# A minibinder against a bacterial polyketide cyclase

The target is a bacterial polyketide cyclase: MLVNVTTSSVINASVEQVWAKIRDFNGLPNWYPSVIDSHIENGEPSDKIGCIRSFNREDGLSLREQLLGLDDQKYVCTYFLLEPNKPMEDYICTIRLLPITDGDRTYIEWLANFKCLPEEETELRQNLEQVFQVGFDALSKIFSR

The starting binder is: SDDEDEARRARHRRAMKRAYESMRRAMAEYAESGDPDLSHLEDDLEALDDAYEAAVADPDSEMAKQVFYETLKRGFERYAEPLGISRSYWP

This is the structural model for those sequences.
Amino acid sequence: MLVNVTTSSVINASVEQVWAKIRDFNGLPNWYPSVIDSHIENGEPSDKIGCIRSFNREDGLSLREQLLGLDDQKYVCTYFLLEPNKPMEDYICTIRLLPITDGDRTYIEWLANFKCLPEEETELRQNLEQVFQVGFDALSKIFSR
Amino acid sequence: SDDEDEARRARHRRAMKRAYESMRRAMAEYAESGDPDLSHLEDDLEALDDAYEAAVADPDSEMAKQVFYETLKRGFERYAEPLGISRSYWP
């Protein structure tokens, strides 16, 4: 079955500030709390479409993700999970920002599209919603200071 | 700059410390579980402690970091997975 998981939040900072924090594909350790480090494979630039980030988590999981799109005008980053460790296929993830003029804030949306068996959907959806919310909370904490 | 490099290293040390402490807690919880296999636990604790200390002592050593990540991965497989914790592909 095709699944979309969409989460969103509001960050109390300008869209340019939030985008500057998250646009570096190799910069995940700088804002996402459970990521220890990251590198771009083959020494590629971190803004080259098709580059692969390889990163290590605090639980010892190592993940590889390929950059599919980076749009600095629309504040959109899209990437693909290589070698998923869960029963899913064709996992494509998108982060997108929109400016909120009232108070110079940022709408952030983090979404995933993937295929899974119907019996797997509920647990995968709940896990992803929690993972994305952790990222929003971390960004809010960074910009609350 | 030198200040940016120091801030990045400090953040990385904190992340490694969190990973280390979390794995020590998982090993302790596993040891107190209903039917633990303790045959490797002392050796794995020593390997984890030694790898963590080496990675902290030489933050520019890719080898020391790789050894530490391998001890985290082995620790998860041996001690977290039997507790019913599955790997997610995000934290």
């Amino acid at each position: 079955m095709l699944v979309n998981v969409t989460t969103s939040s509001v960050i109390n900072a300008s869209v340019e500030q939030v985008w500057a924090k998250i646009r570096d594909f190799n910069g995940l350790p700088n804002w996402y709390p459970s990521v220890i480090d990251s590198h771009i494979e083959n020494g590629e630039p971190s803004d080259k479409i098709g580059c692969i980030r390889s990163f290590n988590r605090e639980d010892g999981l190592s993940l590889r993700e390929q950059l599919l799109g980076l749009d600095d005008q629309k504040y959109v980053c899209t990437y693909f999970l290589l070698e998923p460790n869960k029963p899913m296929e064709d996992y494509i993830c998108t982060i997108r920002l929109l400016p909120i003029t009232d108070g110079d804030r940022t709408y952030i949306e983090w979404l995933a599209n993937f295929k899974c068996l119907p019996e797997e959907e509920t647990e995968l959806r709940q896990n992803l919603e929690q993972v994305f919310q952790v990222g929003f909370d971390a960004l809010s904490k960074i910009f609350s200071r | 700059s030198d200040d940016e490099d120091e801030a990045r290293r400090a953040r990385h040390r904190r992340a490694m410390k969190r990973a280390y402490e979390s794995m020590r807690r998982a090993m302790a919880e596993y040891a107190e579980s209903g039917d633990p296999d303790l045959s490797h636990l002392e050796d794995d604790l020593e390997a984890l402690d030694d790898a963590y200390e080496a990675a902290v002592a030489d933050p520019d050593s890719e080898m020391a970091k790789q050894v530490f990540y391998e001890t985290l991965k082995r620790g998860f497989e041996r001690y977290a997975e039997p507790l019913g914790i599955s790997r997610s592909y995000w934290p």

Every structure and binding outcome described here is predicted by computation, not measured.

## Helices 1 and 3 around target I36 and E58

The first design makes the swap Y69W in binder helix 3, where the tyrosine lies against target I36, D37 and N56 and hydrogen-bonds to D37. The modelled interface deteriorates sharply, and the starting binder remains the incumbent. No reliable binding arrangement emerges; the larger indole may not fit the tyrosine's space.

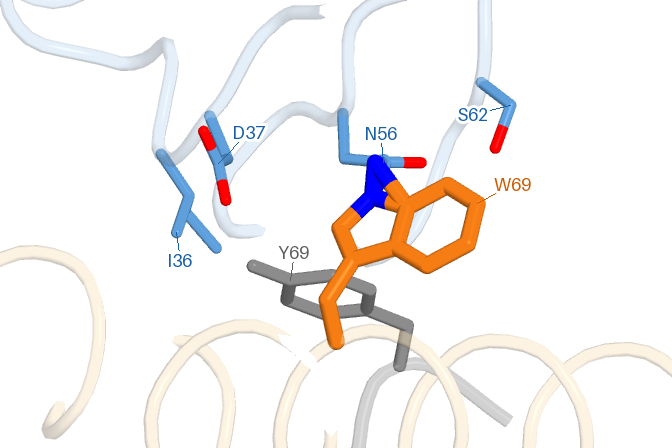
Y69W beside target I36, D37 and N56, with the old side chain gray, the new one orange and target residues blue. Only one of the repeated predictions is pictured each time, with dashes for its possible hydrogen bonds; a bond that most other predictions lack is treated as absent in the text.

A19Q/R87A changes a helix 1 alanine that touches target E58, and a loop arginine that hydrogen-bonds to the target D59 backbone and rests on target L61. The calculation strongly disfavors the pair. The binder's placement becomes uncertain, and either crowding at 19 or lost contacts at 87 could be responsible.

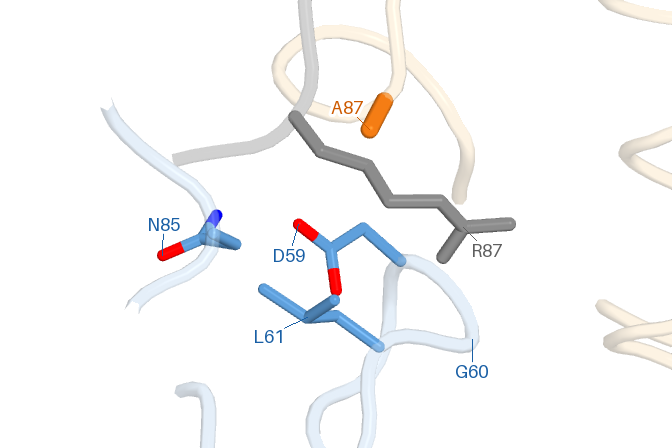
R87A with target D59, G60 and L61.

A19H alone replaces the methyl group against target E58 with an imidazole. Predicted affinity falls steeply. There is no dependable complex to inspect, but the site probably lacks room for a ring.

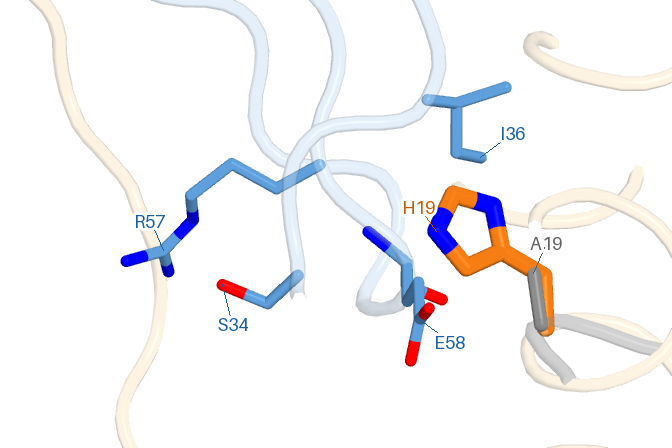
A19H laid onto the earlier design's pose, near target I36, R57 and E58.

In A15N, a helix 1 alanine resting on target I36 becomes an asparagine. The modelled interface improves greatly, making this the incumbent. N15 still touches I36 and adds hydrogen bonds to the backbone of target P29, V35 and I36, while binder H12 gains one to target D37. The amide likely anchors the helix by satisfying exposed main-chain groups, which a methyl cannot do.

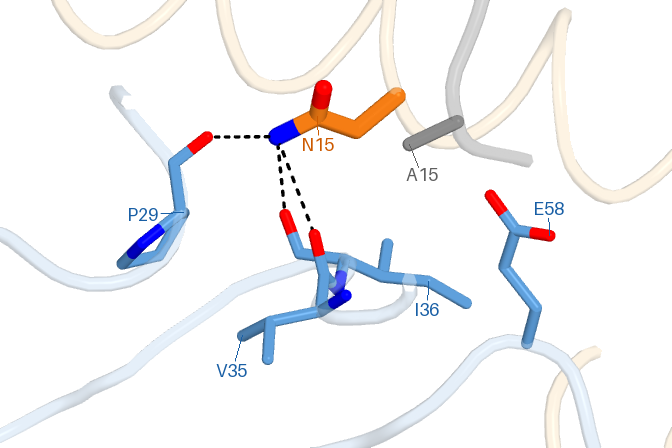
A15N with target P29, V35 and I36.

One turn away, H12L replaces that histidine, which contacts target I36 as well as D37. Predicted affinity rises, and the swap is carried forward. Leucine touches both residues without the hydrogen bond, binder K65 forms a salt bridge with D37, and binder K73 meets target L61. A hydrocarbon may suit I36 better while leaving the carboxylate to a lysine.

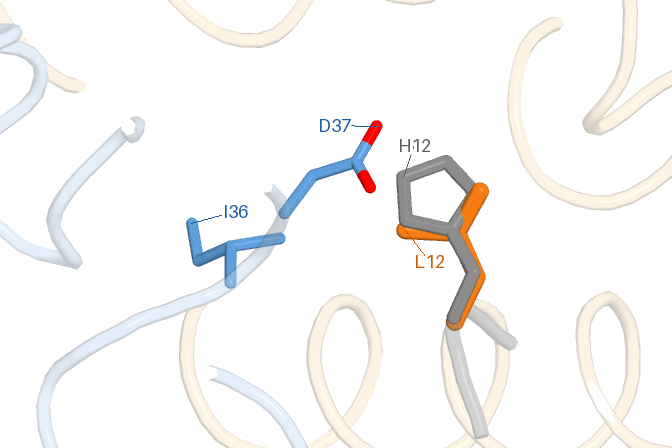
H12L beside target I36 and D37.

## The acidic loop and the neighboring backbone

F76L/R87Y alters the binder's hold on target D59: F76 leans on it from helix 3, while R87 forms a salt bridge with it and hydrogen-bonds to its backbone. This design is heavily disfavored by the calculation. L76 touches target D59 and L61, and Y87 touches target E58 and D59 without the arginine's polar bonds. Their loss is a plausible cause, although neither swap is tested alone.

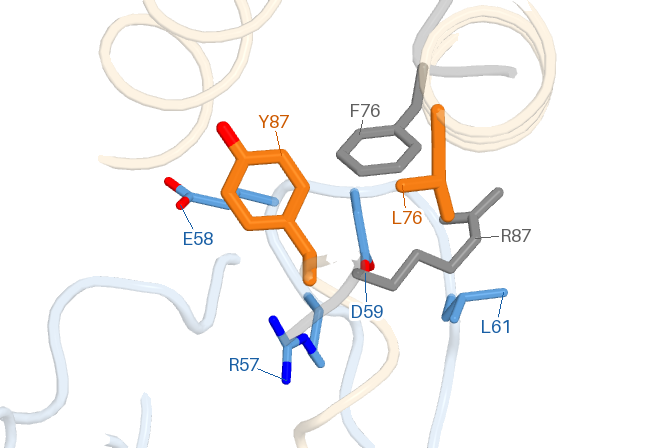
F76L/R87Y around target E58, D59 and L61.

A19K puts a positive charge where the incumbent's alanine sits against target I36 and E58. Predicted affinity drops far below the incumbent's, and the binder finds no well-defined position. As with histidine, size seems to be the obstacle, outweighing any attraction to the glutamate.

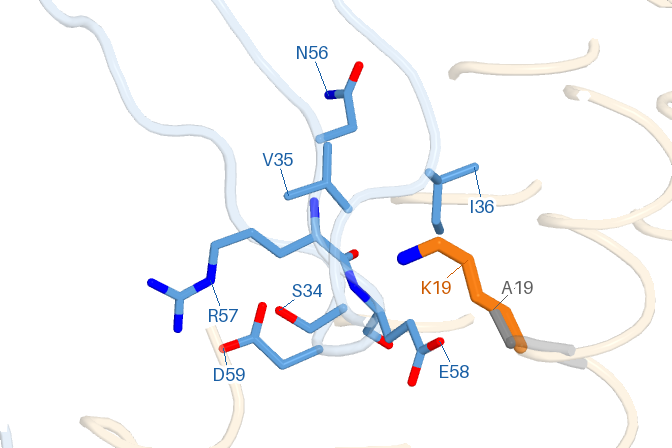
A19K laid onto the earlier design's pose, among target I36, E58 and D59.

R18H/L72V replaces a helix 1 arginine that hydrogen-bonds to the target P33 backbone and pairs with target E58, along with a helix 3 leucine that only grazes the target. The modelled interface deteriorates badly. H18 hydrogen-bonds to E58 but loses P33, and V72 stays peripheral. Histidine's shorter reach may matter, though the valine could also contribute.

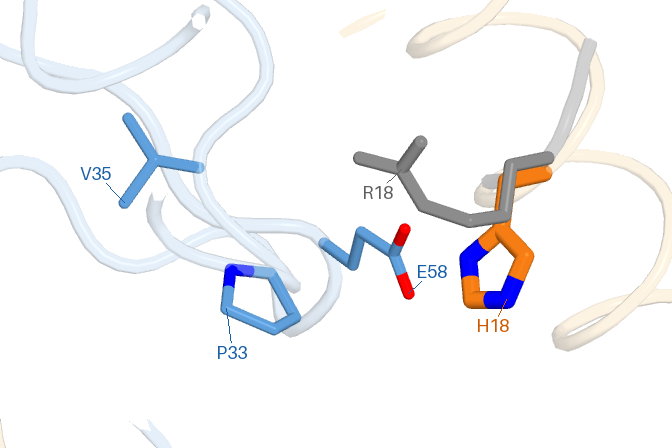
R18H with target P33, V35 and E58.

With N15T, a hydroxyl takes over from the amide that, in the incumbent, bonds to the backbone of target P29 and I36. Predicted affinity falls. Threonine keeps the packing and hydrogen bond at I36 but loses P29, suggesting that it is too short to span this stretch of backbone.

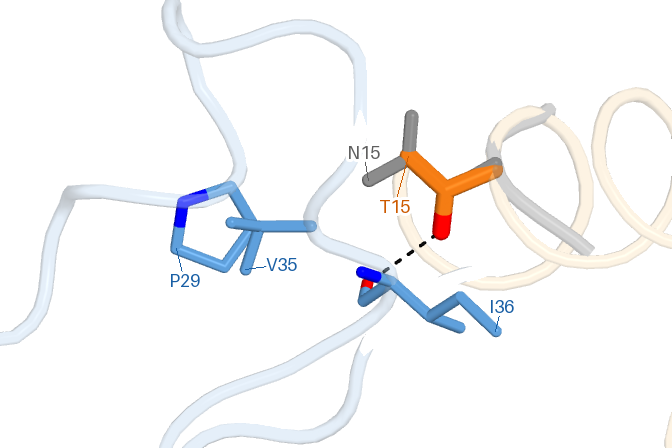
N15T near target P29, V35 and I36.

S22K/R87H changes a helix 1 serine with no lasting target contact and the arginine that engages target D59 and L61. The calculation favors this design, which becomes the incumbent. The binder shifts, K22 forms a salt bridge with target E58 as binder R18 gives up its own, and H87 hydrogen-bonds to D59 while still touching L61. Keeping a polar partner for each carboxylate may help, but the gain cannot be assigned to either swap.

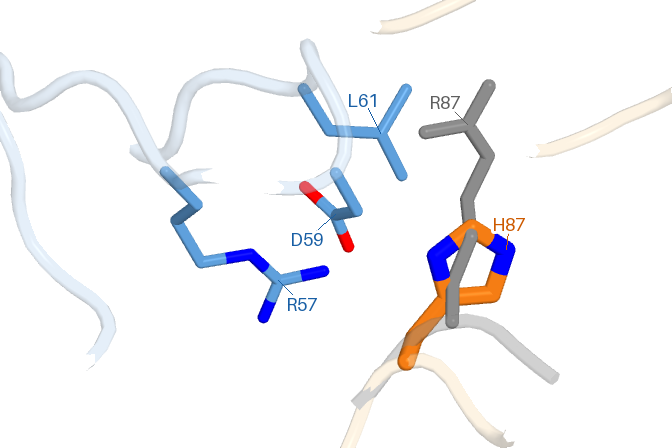
R87H with target R57, D59 and L61.

## The helical face and its edges

N15V/M16Y replaces the amide now bonded to the backbone of target P29, V35 and I36, plus a neighboring methionine that merely brushes I36. A large fall in predicted affinity follows. Both new side chains contact I36, but the backbone bonds vanish, the binder moves, and its R11 leaves target N30. Valine's lack of a polar group is a likely cause; the tyrosine's share is unresolved.

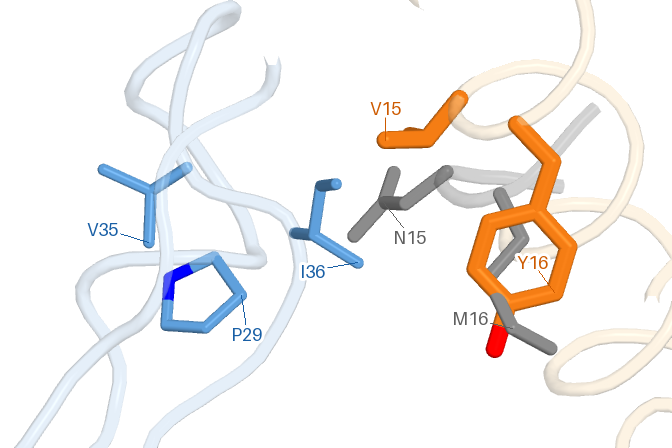
N15V/M16Y beside target P29, V35 and I36.

Y69T removes the aromatic ring lying against target I36 and N56. The modelled interface deteriorates. In a shifted complex, threonine touches target G60 instead, and binder L72 and K73 lose target E58 and L61, respectively. The tyrosine apparently fills space that a short side chain cannot.

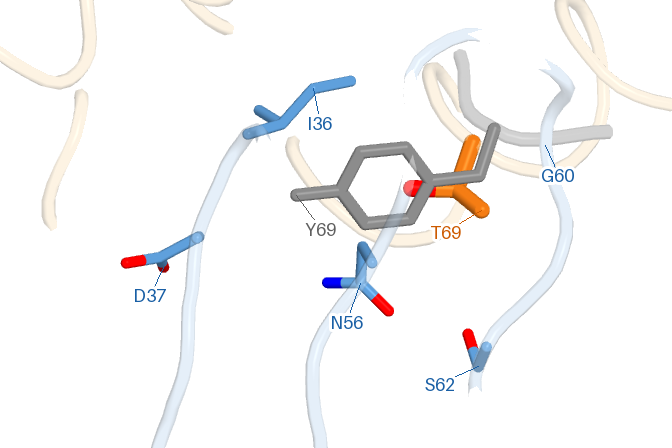
Y69T with target I36, N56 and G60.

A19L enlarges the nonpolar side chain between target I36 and E58. It is strongly disfavored by the calculation, which yields no trustworthy docking geometry. Since leucine fares like histidine and lysine, bulk is a likelier explanation than polarity or charge.

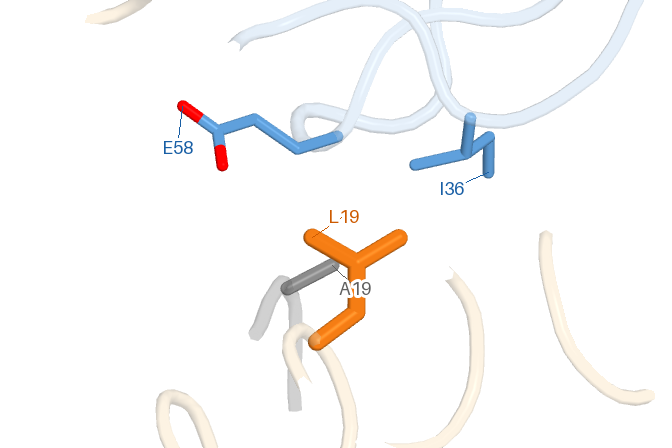
A19L near target I36 and E58.

N15I exchanges the asparagine bonded to the target backbone at P29, V35 and I36 for a branched hydrocarbon. Predicted affinity falls sharply. Isoleucine retains only the packing against I36. This single swap supports the inference that position 15 contributes mainly through hydrogen bonds.

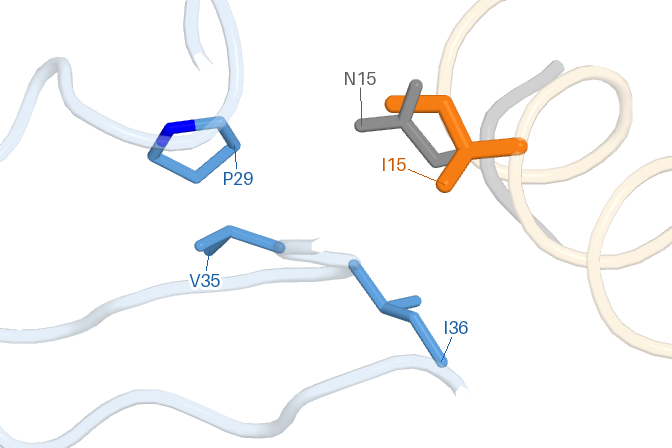
N15I with target P29, V35 and I36.

R11T shortens a helix 1 residue that touches and hydrogen-bonds to target N30. Predicted affinity is essentially unchanged, and the incumbent stays. T11 contacts target P29 instead, and as the binder shifts, its S88 gains a backbone hydrogen bond to target R57. These contacts may offset those lost.

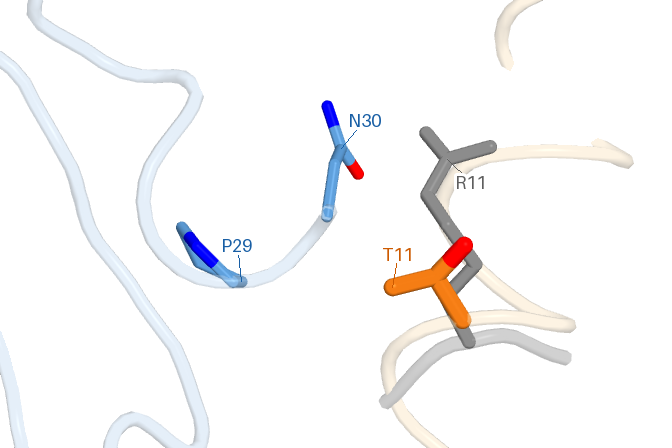
R11T beside target P29 and N30.

In helix 3, Y69G/K73Y replaces the tyrosine against target I36 and N56 and the lysine against target G60 and L61. The modelled interface deteriorates severely. The binder repositions, with G69 scarcely reaching G60 and Y73 keeping the lysine's partners. The missing ring at 69 and glycine's poor helix propensity probably both count, though Y73 may share the blame.

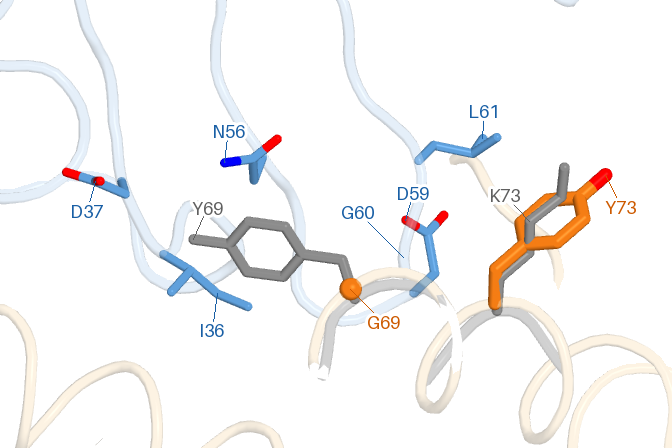
Y69G/K73Y among target I36, N56, G60 and L61.

## The whole interface

The best design carries H12L/A15N/S22K/R87H. Its interface is confidently predicted, and the calculation strongly favors it over the start: SDDEDEARRARLRRNMKRAYEKMRRAMAEYAESGDPDLSHLEDDLEALDDAYEAAVADPDSEMAKQVFYETLKRGFERYAEPLGISHSYWP

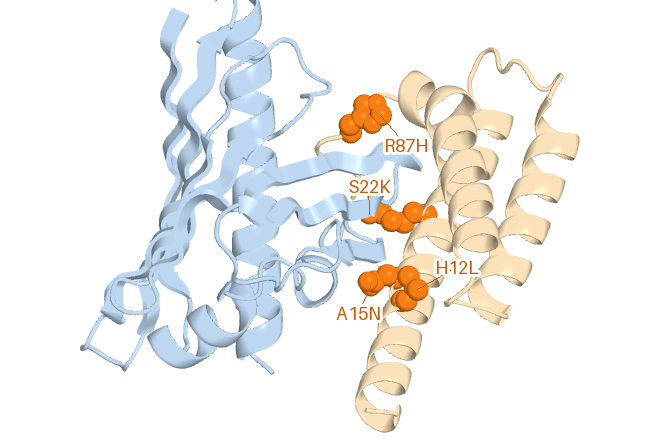
The final complex, with the target pale blue, the binder pale orange and side chains that differ from the start as orange spheres.

The predictions favor a binder built around target I36 and the adjoining backbone. Binder position 15 does best with asparagine, which bonds to the main chain of target P29, V35 and I36. Around it, leucine at 12, a small alanine at 19 and tyrosine at 69 enclose I36.

Polar partners for the target's carboxylates are also favored: binder K65 for D37, K22 for E58 and a hydrogen-bonding residue at 87 for D59, with binder R18 reaching the target P33 backbone. That evidence is less direct, coming from modelled contacts and paired swaps. Position 11 tolerates threonine.

The predictions argue against enlarging position 19, placing a shorter or nonpolar side chain at 15, and replacing the tyrosine at 69 with either a bulkier ring or a small residue.